Reading replacements in an antibody against Pcc1

The surface of the target that this binder covers consists of a helix face, lined with small side chains and a tryptophan, and a neighboring loop bearing a proline and charged residues. The target is the transcription factor Pcc1 from the Asgard group, possibly a single domain of it, and the binder is an antibody Fv. Every structure and outcome here comes from computation, and no binding has been measured.

Target: MPIHKKQSGPIISCQANLELDFENSTTAQLVLEALLPESDSIPSDRAIATLSAKGSILSIDITASDLTALRASMNSYLAWASSCQRALELLDASP

Starting design: VH: EVQLQQSGPELVQPGASVKISCKTSGYDFTPYYSHWVKQSHGKSLEWIGGIKVKNGKTSYKQSFKDKATLTVDKSSSTAYMELNSLTSEDSAVYYCATDDFLYWGQGTLVTVSA VL: DILLTQSPAILSVSPGERVSFSCRASQSVLENLHWFQQRINGSPRLLIEYADVRLSGIPSRFSGSGSGTDFTLTINSVESEDIADYYCQQLYRFPITFGSGTKLEIK

Predicted structure:
């Protein structure tokens, strides 16, 4: 059993699922496509995410070696998704 | 106990190549990046690149793309960095490090002399 | 590339004093800022990860704070074994970058 341990406990892996409901399937798909390059730019596999969209829901499934990495990864994806949504709202509101 | 053991110091001529090894023990490095860092005498740390052991995928700092080549041998738990076309500016201590930089090798001094 | 600017380049303090190291990122790295100690002739040693999480085995006099672009490493009461260079690093995105370092001297 592969273990990437720090001085913390014997946690082998931990997981989270983030489900973000956008107003429609087009928005969910656009956010997914914007986040994939961000996911590829992360310089560590201490937390790994799988992203998918179905209908208006974007799913982000994160597996991490520890709770610190899980929290940091969740924060990154939420910040990136929020930025994408704000950008799309500005484009839709433009004259 | 996690240990990264690097190969010994190198004294080389300009234009030559050198290959530094980093053997990992006490840790399954297969799912993670192995990273390489340069430190010139009296200067800061500079990331060279990383290699994802499982699939060999690499990422390099742009200035090192034509200088360094990263490889791994999964069966021996060893990562390698080859530096080509050496000049005096390549003289430095080179470190390997784990994915999260929690563990570092002891460093390998490379000296390029005219 | 995300530039990390450390200041000052040198800190000179007496034993027992409180010292703070500054690291400023050219763009937000959220909490993905990490601190290292490097003693003379030694490899870098990770002290603080994710801005404020102290690694096991690191003395409690070390702490980190900040988020986004402005980060601080603090030694609450400096000891002689703390003589070292201190570096910040971001792991937010490729390429990985380090600050230029701050040298701590004990007067």
């Amino acid at each position: 059993m592969p273990i990437h341990k720090k001085q913390s406990g014997p946690i082998i892996s931990c997981q989270a699922n983030l489900e973000l409901d956008f107003e429609n399937s087009t928005t969910a798909q656009l956010v997914l496509e914007a986040l994939l390059p961000e996911s590829d730019s992360i310089p560590s596999d201490r937390a790994i995410a799988t992203l998918s969209a179905k209908g208006s829901i974007l799913s982000i499934d994160i597996t991490a070696s520890d709770l610190t990495a899980l929290r940091a990864s969740m924060n990154s994806y939420l910040a990136w998704a929020s930025s994408c949504q704000r950008a799309l709202e500005l484009l839709d509101a433009s004259p | 106990e996690v240990q990264l053991q690097q190969s010994g110091p190198e004294l080389v001529q300009p234009g030559a190549s050198v290959k530094i090894s980093c053997k990992t023990s006490g840790y399954d490095f297969t799912p993670y990046y192995s990273h390489w860092v340069k430190q010139s005498h009296g200067k800061s740390l500079e990331w060279i690149g990383g290699i994802k052991v499982k699939n060999g995928k690499t990422s390099y700092k742009q200035s090192f793309k034509d200088k360094a080549t990263l490889t791994v041998d999964k069966s021996s738990s060893t990562a390698y960095m080859e530096l080509n076309s050496l000049t005096s500016e390549d003289s430095a201590v080179y470190y390997c490090a784990t994915d999260d930089f929690l563990y570092w090798g002891q460093g390998t001094l490379v000296t390029v002399s005219a | 590339d995300i530039l990390l600017t450390q200041s000052p380049a040198i800190l000179s303090v007496s034993p027992g004093e409180r010292v703070s190291f500054s690291c400023r990122a050219s763009q937000s790295v959220l909490e993905n800022l990490h601190w290292f100690q490097q003693r003379i002739n030694g490899s870098p040693r990770l002290l603080i990860e994710y801005a404020d999480v102290r690694l096991s085995g690191i003395p409690s006099r070390f702490s980190g704070s900040g988020s986004g672009t402005d980060f601080t490493l603090t030694i609450n009461s400096v000891e002689s074994e703390d003589i070292a260079d201190y570096y910040c690093q971001q792991l937010y995105r490729f390429p990985i970058t380090f600050g230029s370092g701050t040298k701590l001297e004990i007067k």

Numbering runs sequentially along each chain. Binder residues are labeled heavy or light, and all others belong to the target. At the start, light CDR-L1 and CDR-L2 lie against the helix from T68 to A79, light CDR-L3 reaches W80 and the loop at S41 to P43, and the heavy chain gathers around D45.

The first mutant combines light L91S and I96P, and its predicted effect is negative. Both original side chains pack against P43, whereas the serine only grazes I42 and the proline has no steady contact. Heavy H35 and W47 move onto P43, but apparently do not make up for the lost hydrophobic cover.

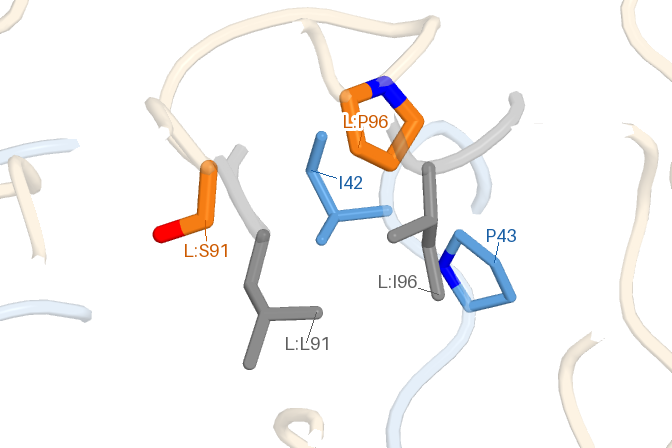
Light L91S and I96P near I42 and P43, with old side chains in gray, new ones in orange and target residues in blue. Only one of the repeated predictions is pictured each time, with dashes for its possible hydrogen bonds; the discussion ignores those that don't recur across predictions.

Heavy Y27H with Y103S is computed to be strongly unfavorable, leaving no reliable binding pose. The tyrosines only brush I3 and K5, so their contacts do not explain the result.

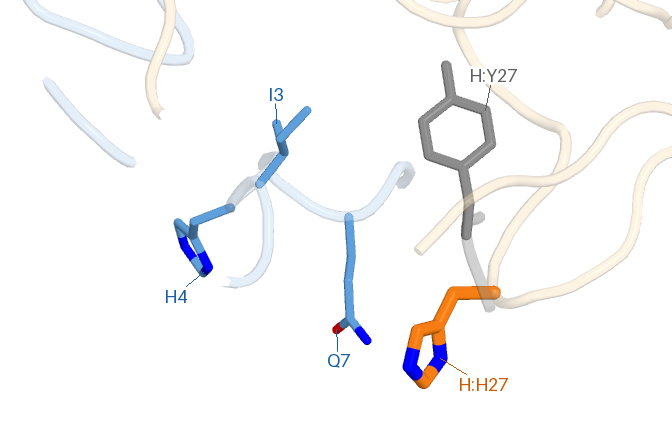
Heavy Y27H near I3, H4 and Q7.

Heavy Y33S with light F94Y is expected to enhance affinity. Heavy Y33 packs on P43 and D45, while the small serine hydrogen bonds to D45 through both side chain and backbone, plausibly a better match for a carboxylate. Light Y94 gives up I42 but keeps the backbone bond to S41 and the packing on S41 and P43. Either replacement could be responsible, and both carry forward.

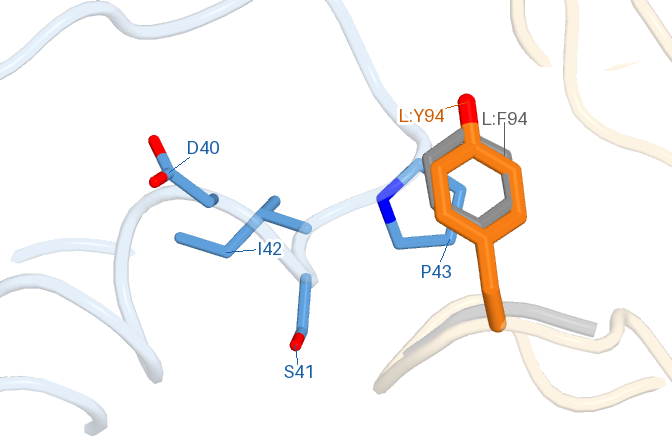
Light F94Y beside D40, S41, I42 and P43.

Light Y92P with Y94F is far inferior by the score to the best design so far, and no pose can be trusted. Light Y92 had packed on W80 and hydrogen bonded to it. Since phenylalanine at light 94 is tolerated in the starting design, the backbone-constraining proline is the likelier cause.

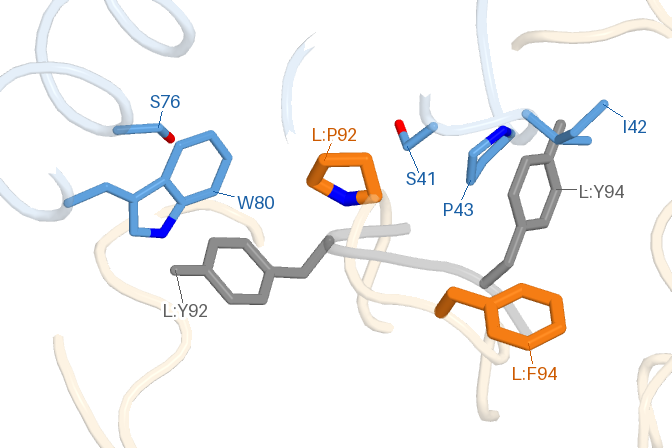
Light Y92P and Y94F with S41, I42, P43, S76 and W80.

For heavy L102M with light Y50Q, the predicted effect is strongly negative, and the complex cannot be placed with confidence. Heavy L102 had rested on I3, and light Y50 on T68 and A72. A flexible, polar glutamine may cover those small helix residues less well than a flat ring.

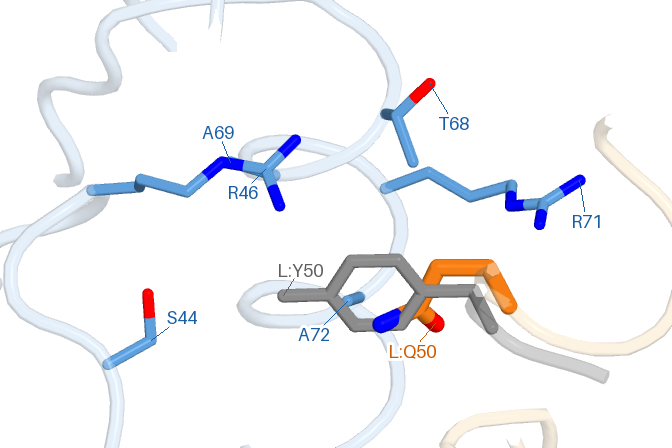
Light Y50Q near R46, T68, R71 and A72.

The next mutant carries heavy K52H, D99Y and F101V with light E31L, and is computed to be favorable. Heavy Y99 replaces an aspartate uncomfortably close to the like-charged D45, packs on R46 and S65, and hydrogen bonds to D66. Heavy H52 gives up a salt bridge to D45, light L31 gives up one to R71 while still packing on N75, and heavy 101 remains out of contact. Relief of repulsion may help, but the pose shifts and heavy D100 now approaches D45, so the cause is uncertain. All four replacements are kept.

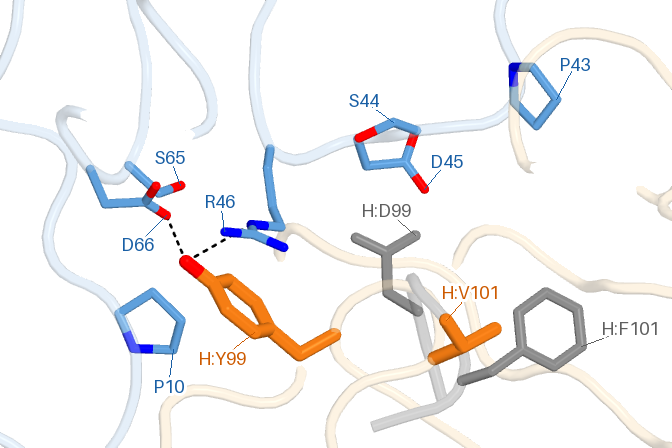
Heavy D99Y and F101V with D45, R46, S65 and D66.

Light D52Y with Y94S is expected to reduce affinity sharply, and yields no dependable pose. It removes both the carboxylate paired with R71 and a ring lying on P43, and either loss could matter.

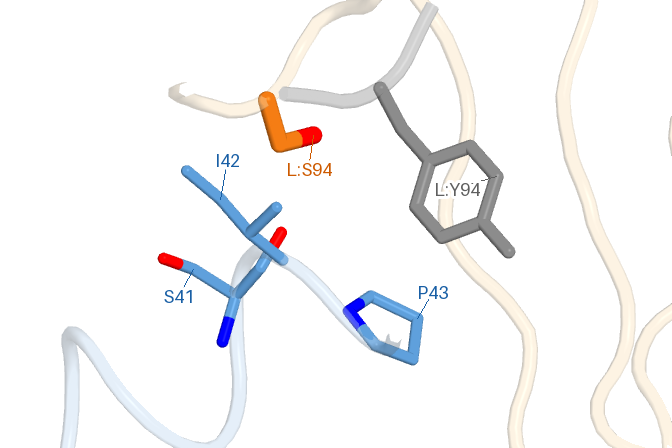
Light Y94S beside S41, I42 and P43.

Heavy S33H together with light L31K, D52I and I96V is computed to be very unfavorable. The histidine preserves the bonds to D45 and adds packing on P43. In a shifted pose, however, the new light residues lose hold of N75, R71 and P43, respectively, which points toward the light chain as the problem.

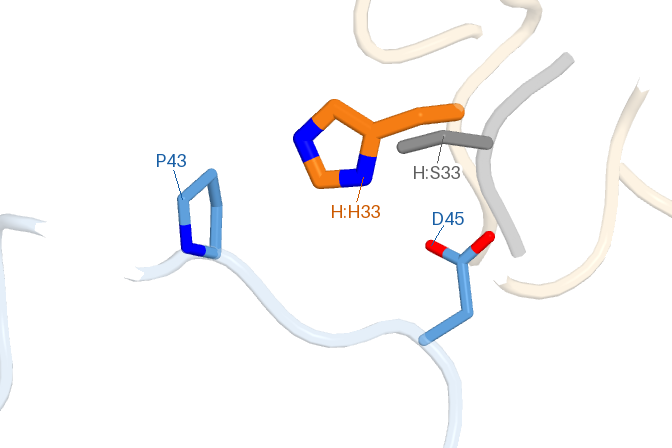
Heavy S33H beside P43 and D45.

Pairing heavy Y99L with light Y50A has a large negative predicted effect. The leucine scarcely reaches R46 and cannot hydrogen bond to D66. The alanine retains the backbone bond to R71 but uncovers T68 and A72, and the pose moves. Backbone bonding alone seems not to compensate for losing the two rings.

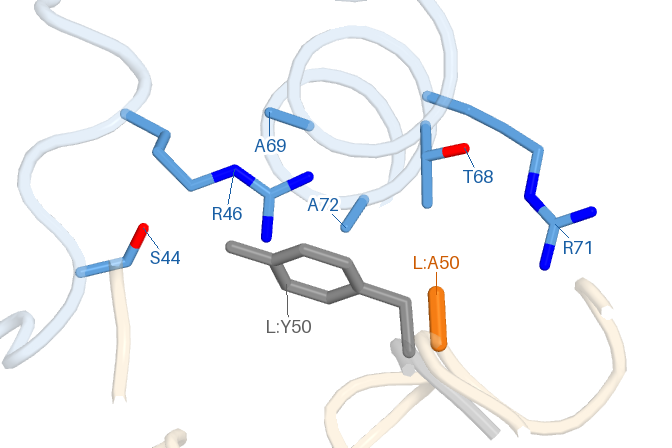
Light Y50A near R46, T68, R71 and A72.

Heavy D28F and Y99S with light Y50R and L91T are much inferior by the score, with no credible pose. The same two rings disappear, along with the leucine packed on P43 and S44. An arginine near R46 and R71 might also be repelled, though nothing isolates that effect.

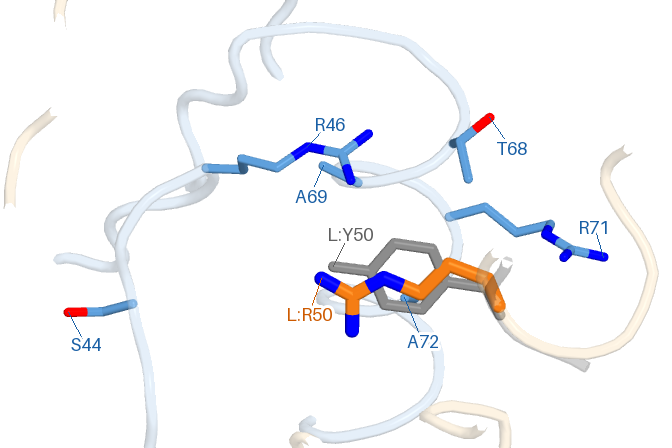
Light Y50R near R46, T68, R71 and A72.

Light L30I with Y92L has a positive predicted effect. The isoleucine adds N75 to the existing packing on S76, A79 and W80. The leucine stays against W80 without the tyrosine's hydrogen bond, while light N32 gains a bond to S76 and light Y94 regains its backbone bond to S41. Compact aliphatic side chains may let the neighboring residues settle closer. This mutant becomes the best design so far.

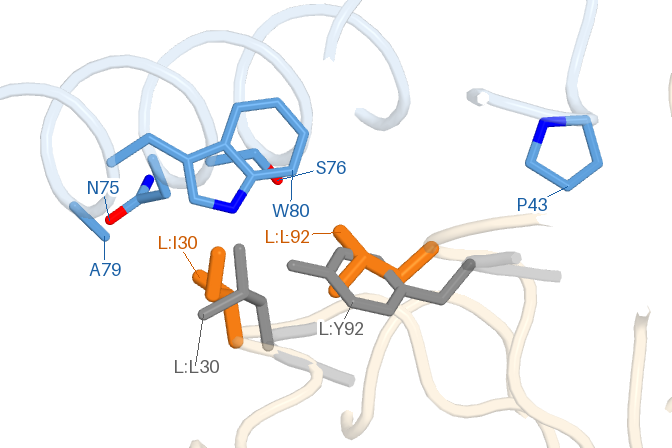
Light L30I and Y92L with N75, S76, A79 and W80.

Heavy H35M and Y99L with light N32L and L91S are expected to reduce affinity greatly, and the pose becomes uncertain. Both heavy positions have only glancing contacts by now. The light replacements look more costly, since leucine cannot supply the side-chain bond to S76 and serine offers little surface to P43 and S44.

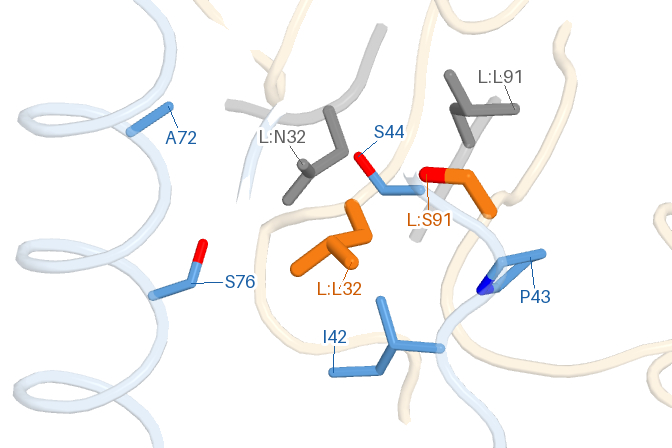
Light N32L and L91S with P43, S44, A72 and S76.

Heavy N55K with light Y94M is computed to be unfavorable. Heavy 55 has no steady contact in either form. The methionine still packs on P43 but loses both the packing and the backbone bond at S41, suggesting that a ring holds this stretch of loop better.

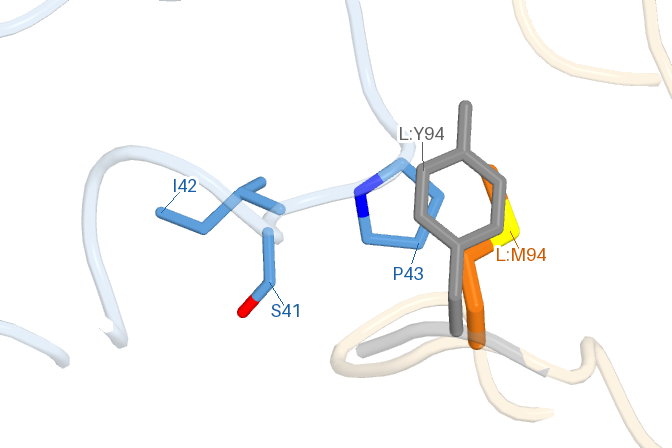
Light Y94M beside S41, I42 and P43.

With heavy S33K and D100W plus light E49Q and Y94T, the predicted effect is severely negative and no convincing pose emerges. These replacements disturb much of the grip on the loop. Heavy S33 had bonded to D45, heavy D100 to S44 and the backbone of D45 and R46, and light Y94 to S41, while light E49 had formed a salt bridge with R46. Their separate costs are unknown.

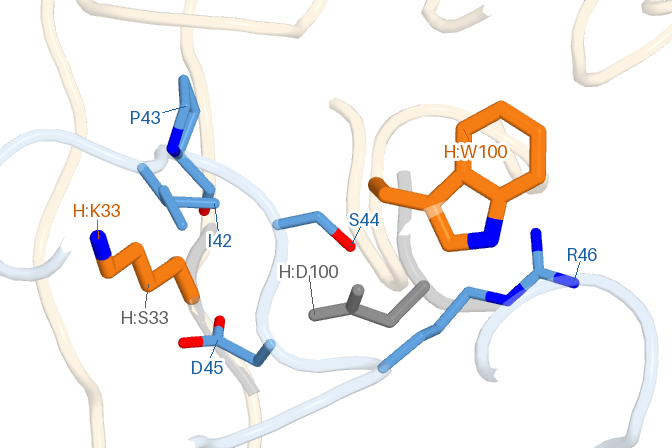
Heavy D100W and S33K near S44, D45 and R46, with the mutant laid onto the earlier design's pose.

Heavy P31M with light I30R, V53T and L91F is markedly inferior by the score. Heavy 31 stays peripheral and light 53 stays on T68. The arginine hydrogen bonds to N75 but abandons W80, the phenylalanine leaves P43, and light N32 loses its bond to S76. The new polar contact seems a poor trade for nonpolar packing.

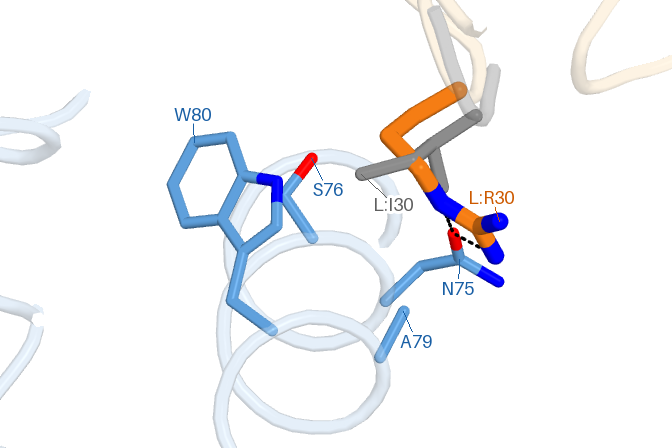
Light I30R with N75, S76, A79 and W80.

Light Y50H with L92Y is computed to be highly unfavorable. The smaller histidine keeps T68, A72 and the backbone bond to R71, but loses A69. The restored tyrosine hydrogen bonds to W80 again, yet the bonds from light N32 to S76 and light Y94 to S41 vanish. Regaining one hydrogen bond can evidently come with losses nearby.

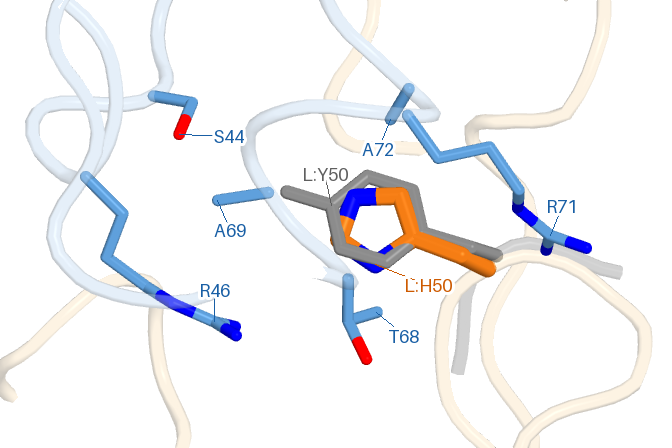
Light Y50H near T68, A69, R71 and A72.

Heavy D28H with light Y94N is expected to reduce affinity. Heavy 28 has no steady contact before or after. The asparagine keeps the backbone bond to S41 and contact with P43, but no longer packs on S41. As methionine also loses that packing, it may be what the ring contributes.

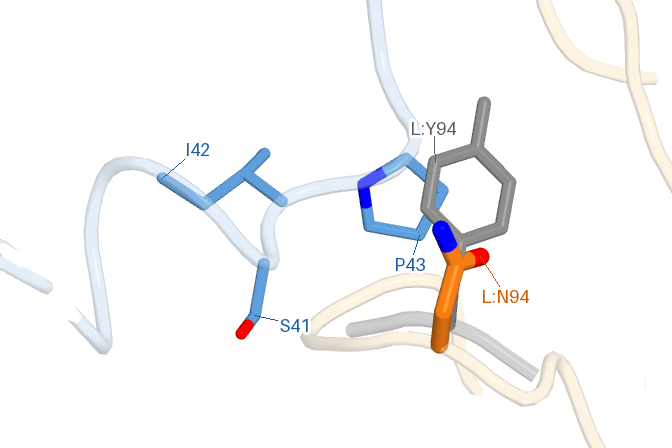
Light Y94N beside S41, I42 and P43.

The best design overall carries heavy Y33S, K52H, D99Y and F101V with light L30I, E31L, Y92L and F94Y. It is far superior to the start by the score, and its predicted interface is confident.

Final design: VH: EVQLQQSGPELVQPGASVKISCKTSGYDFTPYSSHWVKQSHGKSLEWIGGIHVKNGKTSYKQSFKDKATLTVDKSSSTAYMELNSLTSEDSAVYYCATYDVLYWGQGTLVTVSA VL: DILLTQSPAILSVSPGERVSFSCRASQSVILNLHWFQQRINGSPRLLIEYADVRLSGIPSRFSGSGSGTDFTLTINSVESEDIADYYCQQLLRYPITFGSGTKLEIK

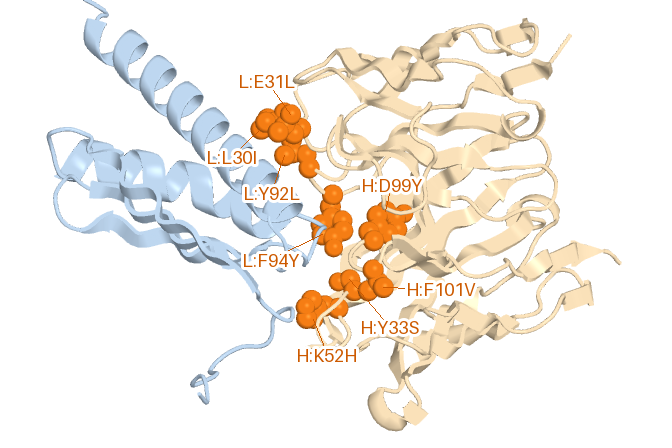
The whole final complex, with the target in pale blue, the binder in pale orange and side chains that differ from the start as orange spheres.

On the target's helix, the predictions favor broad packing: tyrosine at light 50 over T68, A69 and A72, and aliphatic residues at light 30 and 92 against W80, with light N32 bonding to S76. Around P43 they favor light L91 and I96, plus an aromatic ring at light 94 that also covers S41. The charged part of the loop suits hydrogen bonding from heavy S33 and D100, while light E49, D52 and R93 pair with R46, R71 and E38.

Because the replacements come in groups, these preferences remain inferences. The predictions argue against giving up the ring at light 94 or the tyrosine at light 50, stripping cover from P43, putting proline at light 92, and removing the acidic partners of the target's arginines.